# Reshaping a minibinder against a TonB-dependent receptor plug domain-containing protein

The surface covered by the binder was built from a strand near the target's N-terminus, a second strand with its adjoining loop, and one face of a helix. It offered backbone groups for strand pairing, leucine and valine side chains for packing, and a scattering of polar and acidic residues. The target was a TonB-dependent receptor plug domain-containing protein from Hymenobacter sp. APR13, possibly a single domain of it.

Target sequence: MGPRQAPGTIQLSQDLVLLANQTIAVRDLKSIVVTSDQYAGAVRGRGVSSGAGNIVLTYKSAAREAAFPVVIQSAQELQLLRDLSAYWRSQQVTALVMD

Starting binder, 76 residues: MKELVITVRKKIDKDTGELYYIFSLTYKDNGKPFFLAIPPIYSEKPLSKKEIERIKKEAVKQFKKFAKLQGVKLNQ

Predicted starting complex, target first:
């Protein structure tokens, strides 16, 4: 069981990423992949999506990756991630949003 | 608007009975896409108000630090 420490935030921008307590330049990343069950409350057939997902990074300089759980809470948040993904792809970073 | 607003919802997973907390972070910005979240927090016992406020305070601290690096103004 992990302690109840204050968790780090997840913050993604066009050029910089903060995950937990690490700040990472997007140009140093090989890929950024977001997966999710759409966003919390989205209607899918007869069900409702949870928004549960992950943000997975891989680094250019090392064979390592980092994965961070997330709940995407609205259509607006999902669209922000898609907009970021499009920008990152335009900067030749592999980027996907898989919902 | 340059103010971060944090609300919290306590939830129980219907399938597992696990207690978890979802923090919703709302920030009104000036146009560039910016994603901000706290990972879901699972807990064996309900979090106290003091623990919740500690989580909120750390999130604000990290947000201000990151926003400063991005040149985002955080004044109220």
């Amino acid at each position: 069981m992990g302690p109840r420490q204050a968790p780090g935030t997840i913050q993604l921008s066009q050029d910089l990423v903060l995950l937990a307590n690490q700040t990472i330049a997007v140009r140093d990343l090989k890929s950024i992949v977001v997966t999710s069950d759409q966003y919390a409350g989205a209607v899918r057939g007869r069900g409702v999506s949870s928004g549960a997902g992950n943000i997975v990074l891989t680094y250019k300089s090392a064979a390592r990756e980092a994965a961070f759980p997330v709940v995407i809470q609205s259509a607006q948040e999902l669209q922000l991630l898609r907009d970021l993904s499009a920008y990152w792809r335009s900067q030749q970073v592999t980027a996907l949003v898989m919902d | 608007m340059k103010e971060l607003v944090i609300t919290v919802r306590k939830k129980i997973d219907k399938d597992t009975g696990e207690l978890y907390y979802i923090f919703s972070l709302t920030y009104k910005d000036n146009g560039k896409p910016f994603f901000l979240a706290i990972p879901p927090i699972y807990s064996e016992k309900p979090l106290s108000k003091k623990e919740i406020e500690r989580i909120k305070k750390e999130a604000v601290k990290q947000f201000k630090k990151f926003a400063k690096l991005q040149g985002v103004k955080l004044n109220q």

All structures and outcomes here were computed by structure prediction, and none was measured. Each mutant was made from, and compared with, the best binder up to that point, called the parent sequence. Every replacement was in the binder.

## Phe66 to Ile

The Phe66 to Ile mutant was assessed against the parent sequence, and its predicted binding was judged far worse. Phe66, on the binder's helix, had rested against the target's Gln11, Ser13, Leu16, Val17 and Leu18. The mutant could not be docked with confidence. Isoleucine is also hydrophobic, but it probably could not cover this patch as a broad, flat ring did.

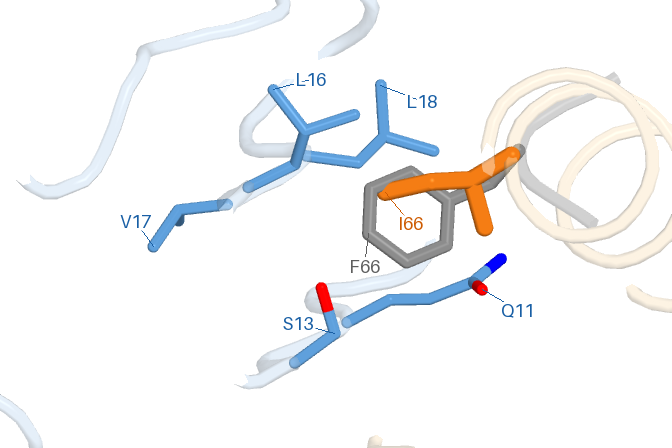
Phe66 to Ile near target Gln11, Ser13, Leu16, Val17 and Leu18, with the old side chain gray, the new one orange and target residues blue. The close-ups each come from a single predicted structure, whose polar contacts are dashed; a bond that most other predictions lack is treated as absent in the text.

## Phe35 to His

The outcome of Phe35 to His was a large predicted loss of binding. Phe35, on the binder's third strand, had paired its backbone with target Leu12 and packed against Leu12, Val70, Glu77 and Leu81. No reliable complex emerged with histidine, whose smaller, polar ring was presumably costly to bury in this mostly oily pocket.

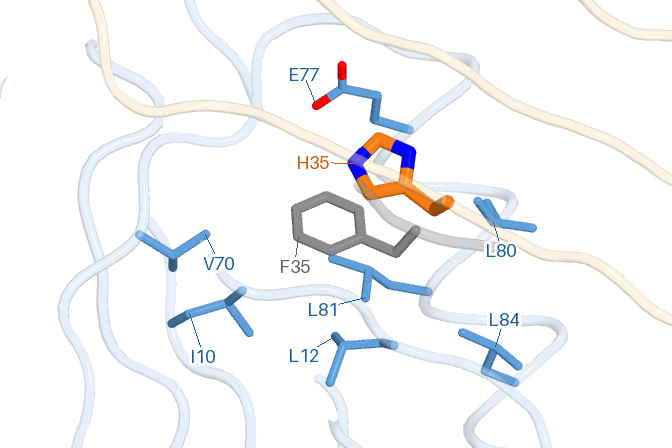
Phe35 to His among target Leu12, Val70, Glu77 and Leu81.

## Tyr20 to Phe, Tyr27 to Phe and Leu36 to Lys

Together, these replacements pushed predicted binding upward, and the mutant became the parent sequence. Position 20 made no lasting contact either way, Phe27 now grazed target Leu80, and Lys36 lay against target Gln11 as leucine had.

The binder also shifted. Its Thr7 gained a backbone hydrogen bond to target Gln73, and its Arg9 bonded to the backbone of target Ala40. Binder Phe23 lost its bond to Gln73, while Phe34 and Pro39 left target Gln11 and Ile10, respectively. No single replacement could be credited.

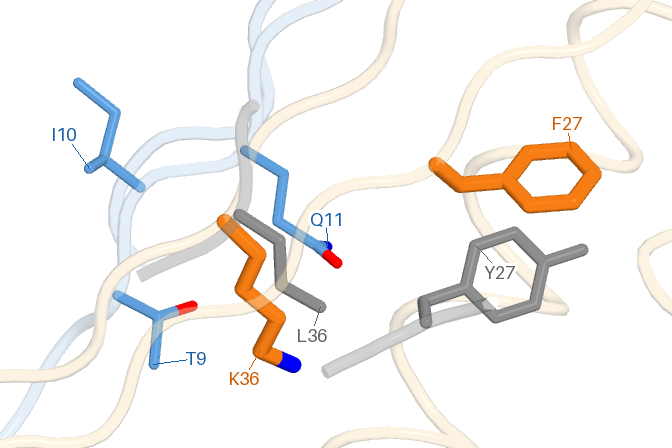
Leu36 to Lys and Tyr27 to Phe, shown with target Thr9, Ile10 and Gln11.

## Lys32 to Thr, Pro33 to Val and Gln70 to Trp

Relative to the parent sequence, this combination greatly weakened the modelled association. On the third strand, Thr32 only brushed target Gln14, where lysine had packed, and Val33 kept proline's contacts with target Leu80 and Leu84 but lost Gln14. On the helix, Trp70 still touched target Ser13 and Leu16 but lacked glutamine's hydrogen bonds to Ser13 and the Asp15 backbone. Binder Phe66 also lost some packing. Any of these changes may have contributed.

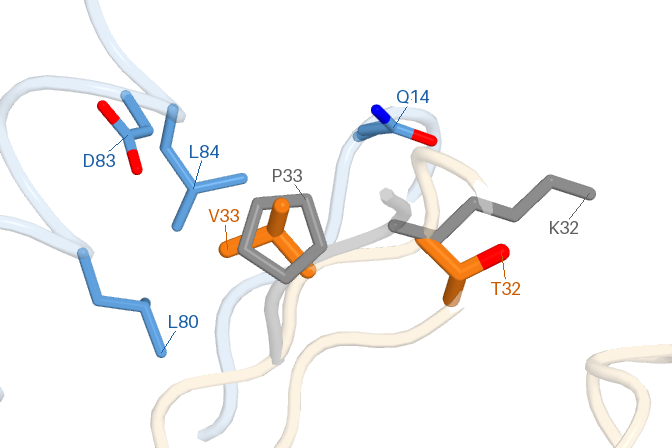
Pro33 to Val and Lys32 to Thr near target Gln14, Leu80, Asp83 and Leu84.

## Phe27 to Leu

Phe27 to Leu was judged far worse than the parent sequence in predicted binding. The second-strand phenylalanine had only grazed target Leu80, and leucine made no steady contact, which hardly explained so large a drop. However, binder Thr7 and Arg9 lost their bonds to target Gln73 and Ala40, so the ring may have helped hold the binder's sheet in position.

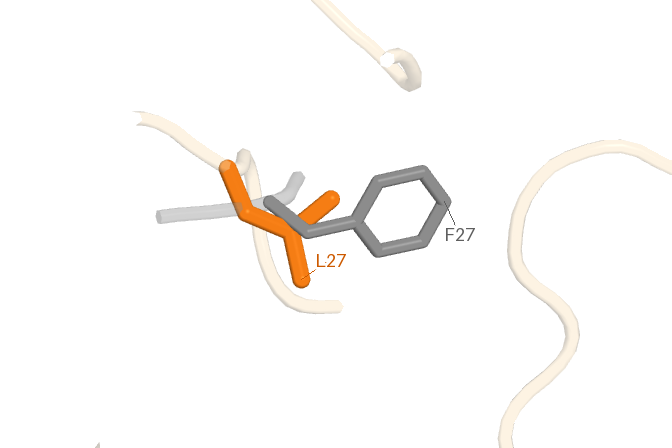
Phe27 to Leu, with the old binder laid onto the new pose and no target residue close enough to draw.

## Phe35 to Tyr, Lys36 to Asp and Gln62 to Ile

These replacements resulted in a steep loss of predicted binding, with no dependable pose. Tyrosine added a hydroxyl to the ring that had packed among target Leu12, Val70 and Leu81. Aspartate reversed the charge beside target Gln11, which the helix residue Gln62 had touched only lightly. Burying a hydroxyl would fit the histidine result, but its effect was not isolated.

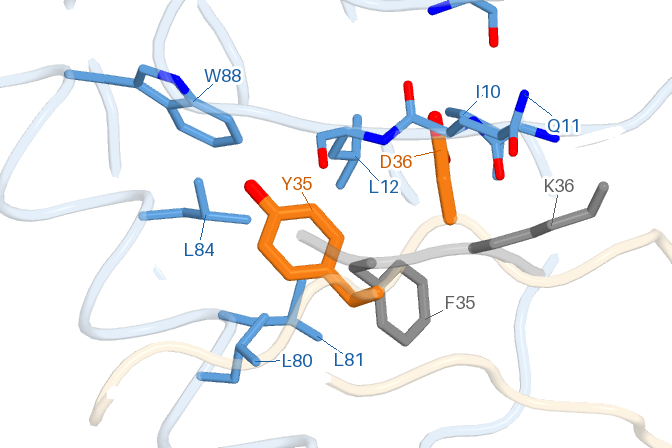
Phe35 to Tyr and Lys36 to Asp, laid onto the earlier pose near target Gln11, Leu12, Leu81 and Leu84.

## Thr7 to Phe, Pro39 to Ile and Phe63 to Ala

This set drove predicted binding sharply downward and left the binder's placement uncertain. Thr7 had bonded to target Gln73, the loop residue Pro39 had packed on target Ala6, Gly8 and Thr9, and Phe63 had skimmed target Gln11. A bulky ring at a polar site, a loosened loop or lost bulk in the helix could each have been responsible.

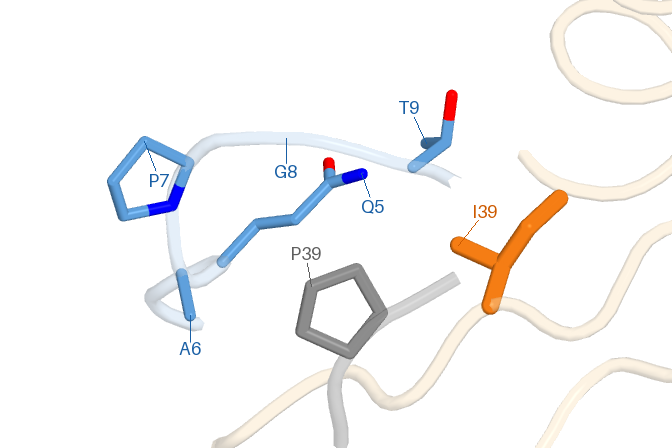
Pro39 to Ile, laid onto the earlier pose beside target Ala6, Pro7, Gly8 and Thr9.

## Lys28 to Arg

Compared with the parent sequence, Lys28 to Arg did not appreciably alter the predicted association, and it was not kept. Both residues reached from the second strand to form a salt bridge with target Asp83, and arginine also packed on target Leu80. Either positive side chain apparently served.

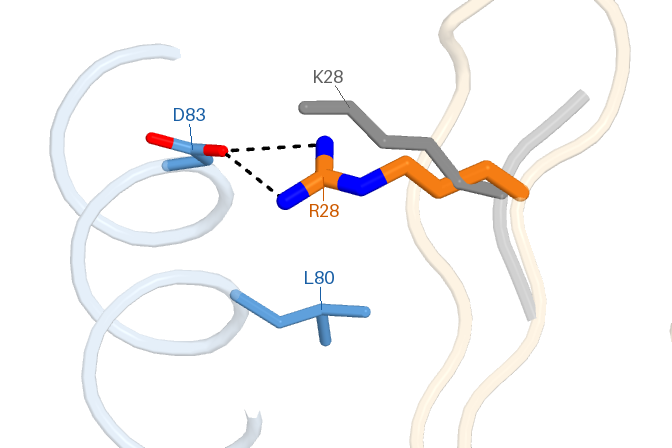
Lys28 to Arg beside target Leu80 and Asp83.

## Thr7 to Ser

The Thr7 to Ser mutant was judged equivalent in predicted binding, so threonine stayed. Serine preserved the first strand's backbone bond and packing with target Gln73 and added a hydrogen bond to target Glu77. That bond brought no clear benefit, perhaps because exposed polar groups already bond well to water.

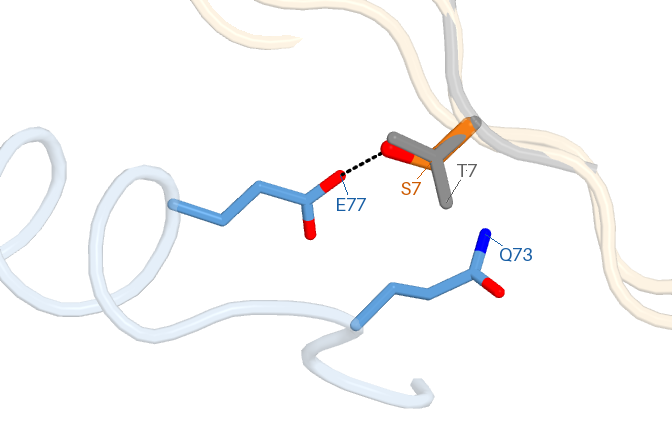
Thr7 to Ser beside target Gln73 and Glu77.

## Phe63 to Tyr

Phe63 to Tyr produced a large loss of computed binding. Both rings made only glancing contact with target Gln11, so direct contacts did not account for it. Binder Phe66 lost its packing on target Leu12, and binder Leu74 met target Asp15, suggesting that the hydroxyl disturbed how the helix sat.

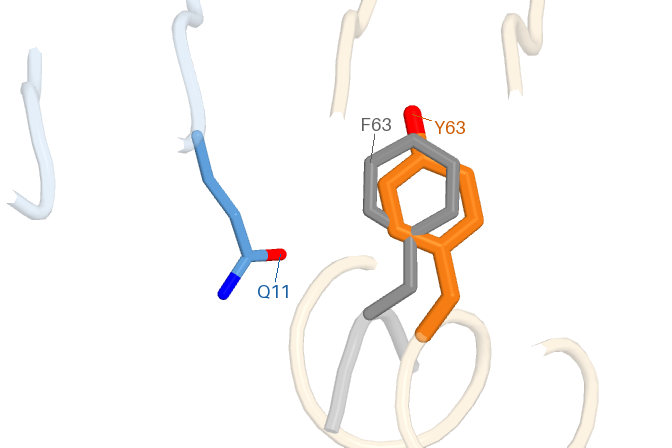
Phe63 to Tyr near target Gln11.

## Phe23 to Leu and Phe34 to Lys

This pair sent predicted binding far down, and no trustworthy complex was obtained. Phe23, on the second strand, had scarcely touched target Gln73, while Phe34, on the third, had packed on target Ser13. With such modest contacts, the rings may have mattered more for the binder's own fold.

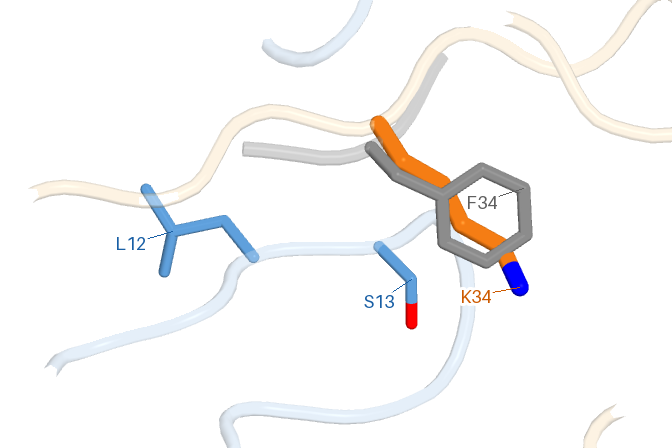
Phe34 to Lys beside target Leu12 and Ser13.

## Arg9 to Lys

Against the parent sequence, Arg9 to Lys left the modelled association essentially unchanged, and arginine was retained. Lysine kept the first strand's packing and hydrogen bond at target Gln73 but gave up both at target Ala40. The reach to Ala40 therefore seemed dispensable.

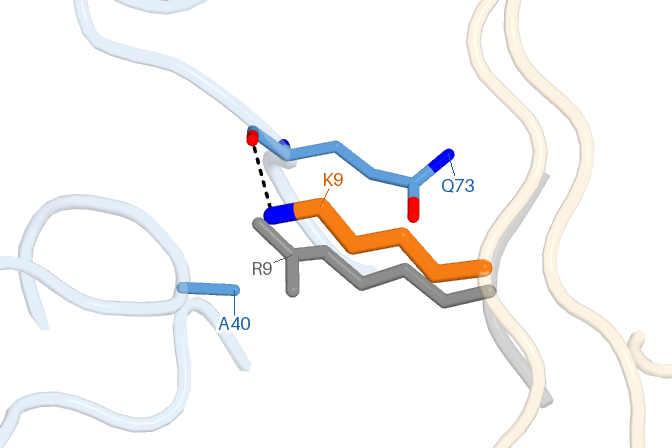
Arg9 to Lys near target Ala40 and Gln73.

## Lys36 to His and Ile41 to Met

This mutant's predicted binding was judged far worse, and its pose was unresolved. Lys36 had lain against target Gln11, whereas the loop residue Ile41 had no stable target contact. Histidine may have fitted poorly beside the paired strands, or methionine may have altered the loop.

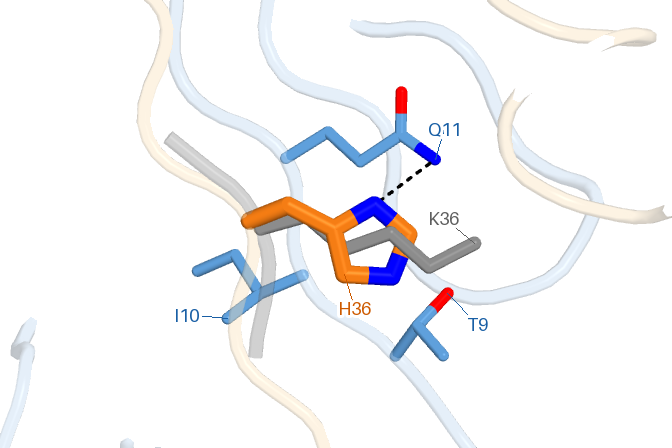
Lys36 to His beside target Thr9, Ile10 and Gln11.

## Ile22 to Ala

The outcome of Ile22 to Ala was a predicted gain in binding, making this mutant the new parent sequence. Alanine, on the second strand, kept the packing on target Val71 and the backbone bond to target Gln73 but no longer packed against Gln73. Binder Lys36 gained a hydrogen bond to target Thr9 and binder Pro40 met target Pro69, although Phe66 left target Val17. Removing a branched side chain probably let the surfaces settle together more comfortably.

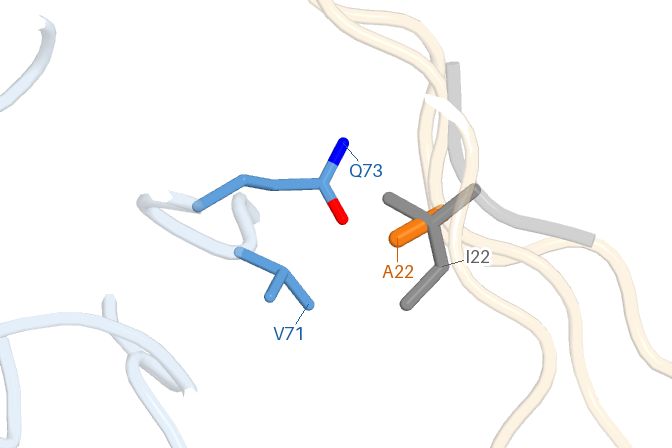
Ile22 to Ala beside target Val71 and Gln73.

## Lys32 to Ser and Tyr42 to Asp

These replacements pushed predicted binding steeply downward. Serine lost Lys32's packing on target Gln14. In the loop, Tyr42 had packed on target Arg4 and paired with its backbone, whereas aspartate merely brushed target Gly45. The binder moved, and its Ser24 and Gln70 lost hydrogen bonds to target Gln73 and Ser13, respectively. Shortening both side chains may have released the edges of the interface.

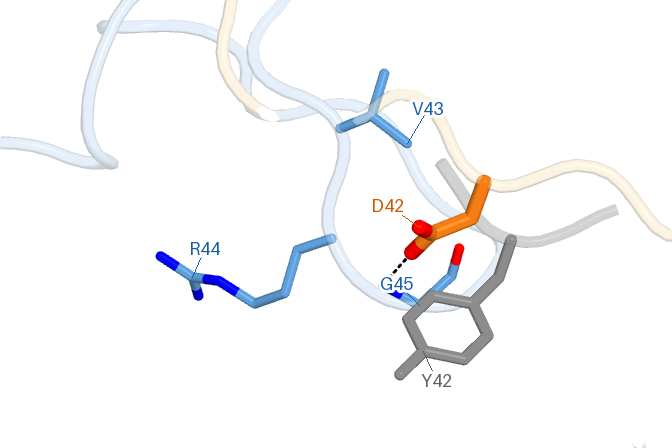
Tyr42 to Asp near target Val43, Arg44 and Gly45, with the old binder laid onto the new pose.

## Lys36 to Thr

Relative to the parent sequence, Lys36 to Thr made no real difference to the predicted association, and lysine remained. Threonine still packed on target Thr9 and Gln11, with the hydrogen bond moving from Thr9 to Gln11. A positive charge was apparently unnecessary here.

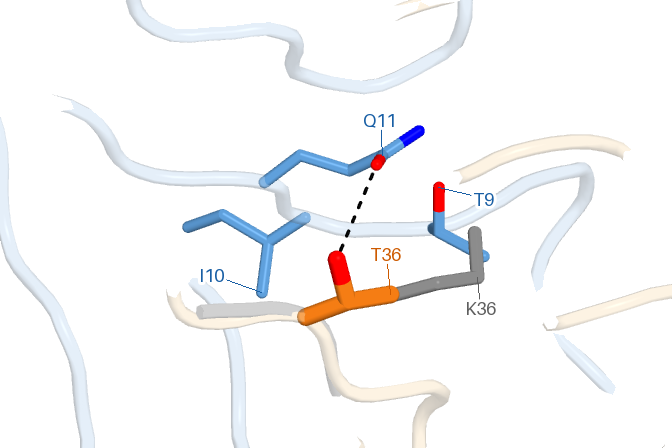
Lys36 to Thr beside target Thr9, Ile10 and Gln11.

## Thr7 to Arg and Ile38 to Leu

This mutant was judged better than the parent sequence in predicted binding, and both replacements were kept. Arg7 preserved threonine's contacts with target Gln73 and reached further, packing on target Ser74 and Glu77, hydrogen bonding to Ser74 and forming a salt bridge with Glu77. Leu38, like isoleucine, only skimmed target Thr9 and Phe68. Binder Lys11 also gained a bond to the backbone of target Ser50. Arginine's charge and reach offered the likelier explanation, though it was never tested alone.

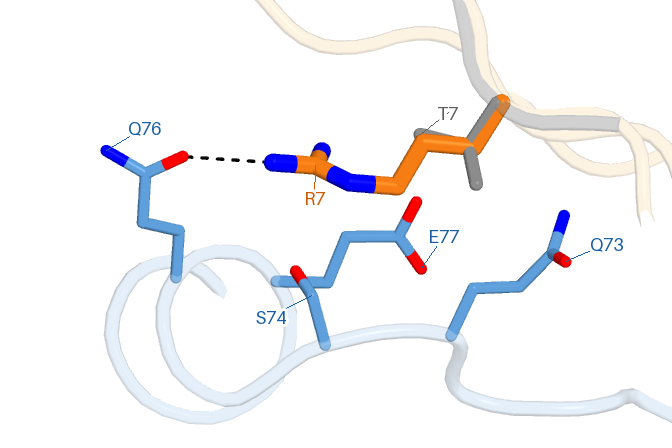
Thr7 to Arg near target Gln73, Ser74, Gln76 and Glu77.

## What the target wants from a binder

The best design carried Thr7 to Arg, Tyr20 to Phe, Ile22 to Ala, Tyr27 to Phe, Leu36 to Lys and Ile38 to Leu. Its interface was modelled with confidence, and its predicted binding was far better than that of the starting binder.

Final binder: MKELVIRVRKKIDKDTGELFYAFSLTFKDNGKPFFKALPPIYSEKPLSKKEIERIKKEAVKQFKKFAKLQGVKLNQ

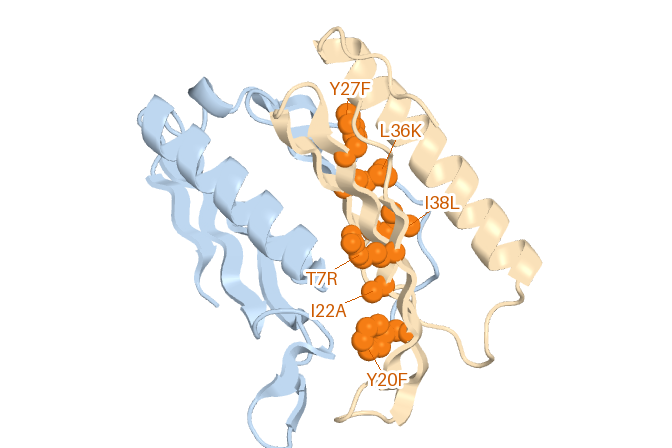
The final complex, with the target pale blue, the binder pale orange and side chains that differ from the start as orange spheres.

The predictions favored an interface built on strand pairing, from binder Phe35 and Ala37 to target Leu12 and Ile10. They favored phenylalanine at binder position 35, among target Leu12, Val70 and Leu81, and at 66, over target Leu16 and Leu18. Position 22 did better small, against target Val71.

Around this core, the preferred designs placed a positive side chain at binder position 28 for target Asp83 and, less certainly, arginine at 7 for target Glu77. Position 9 accepted arginine or lysine, and 36 accepted lysine or threonine. Binder Gln70 supplied a hydrogen bond to target Ser13.

The predictions argued against a polar ring at binder position 35 or 63 and against trading the ring at 27 or 66 for an aliphatic side chain, even where it hardly touched the target. Changes at binder positions 23, 32, 33, 34, 39, 41, 42, 62 and 70 fared badly only in combinations, so they warrant caution without being individually ruled out.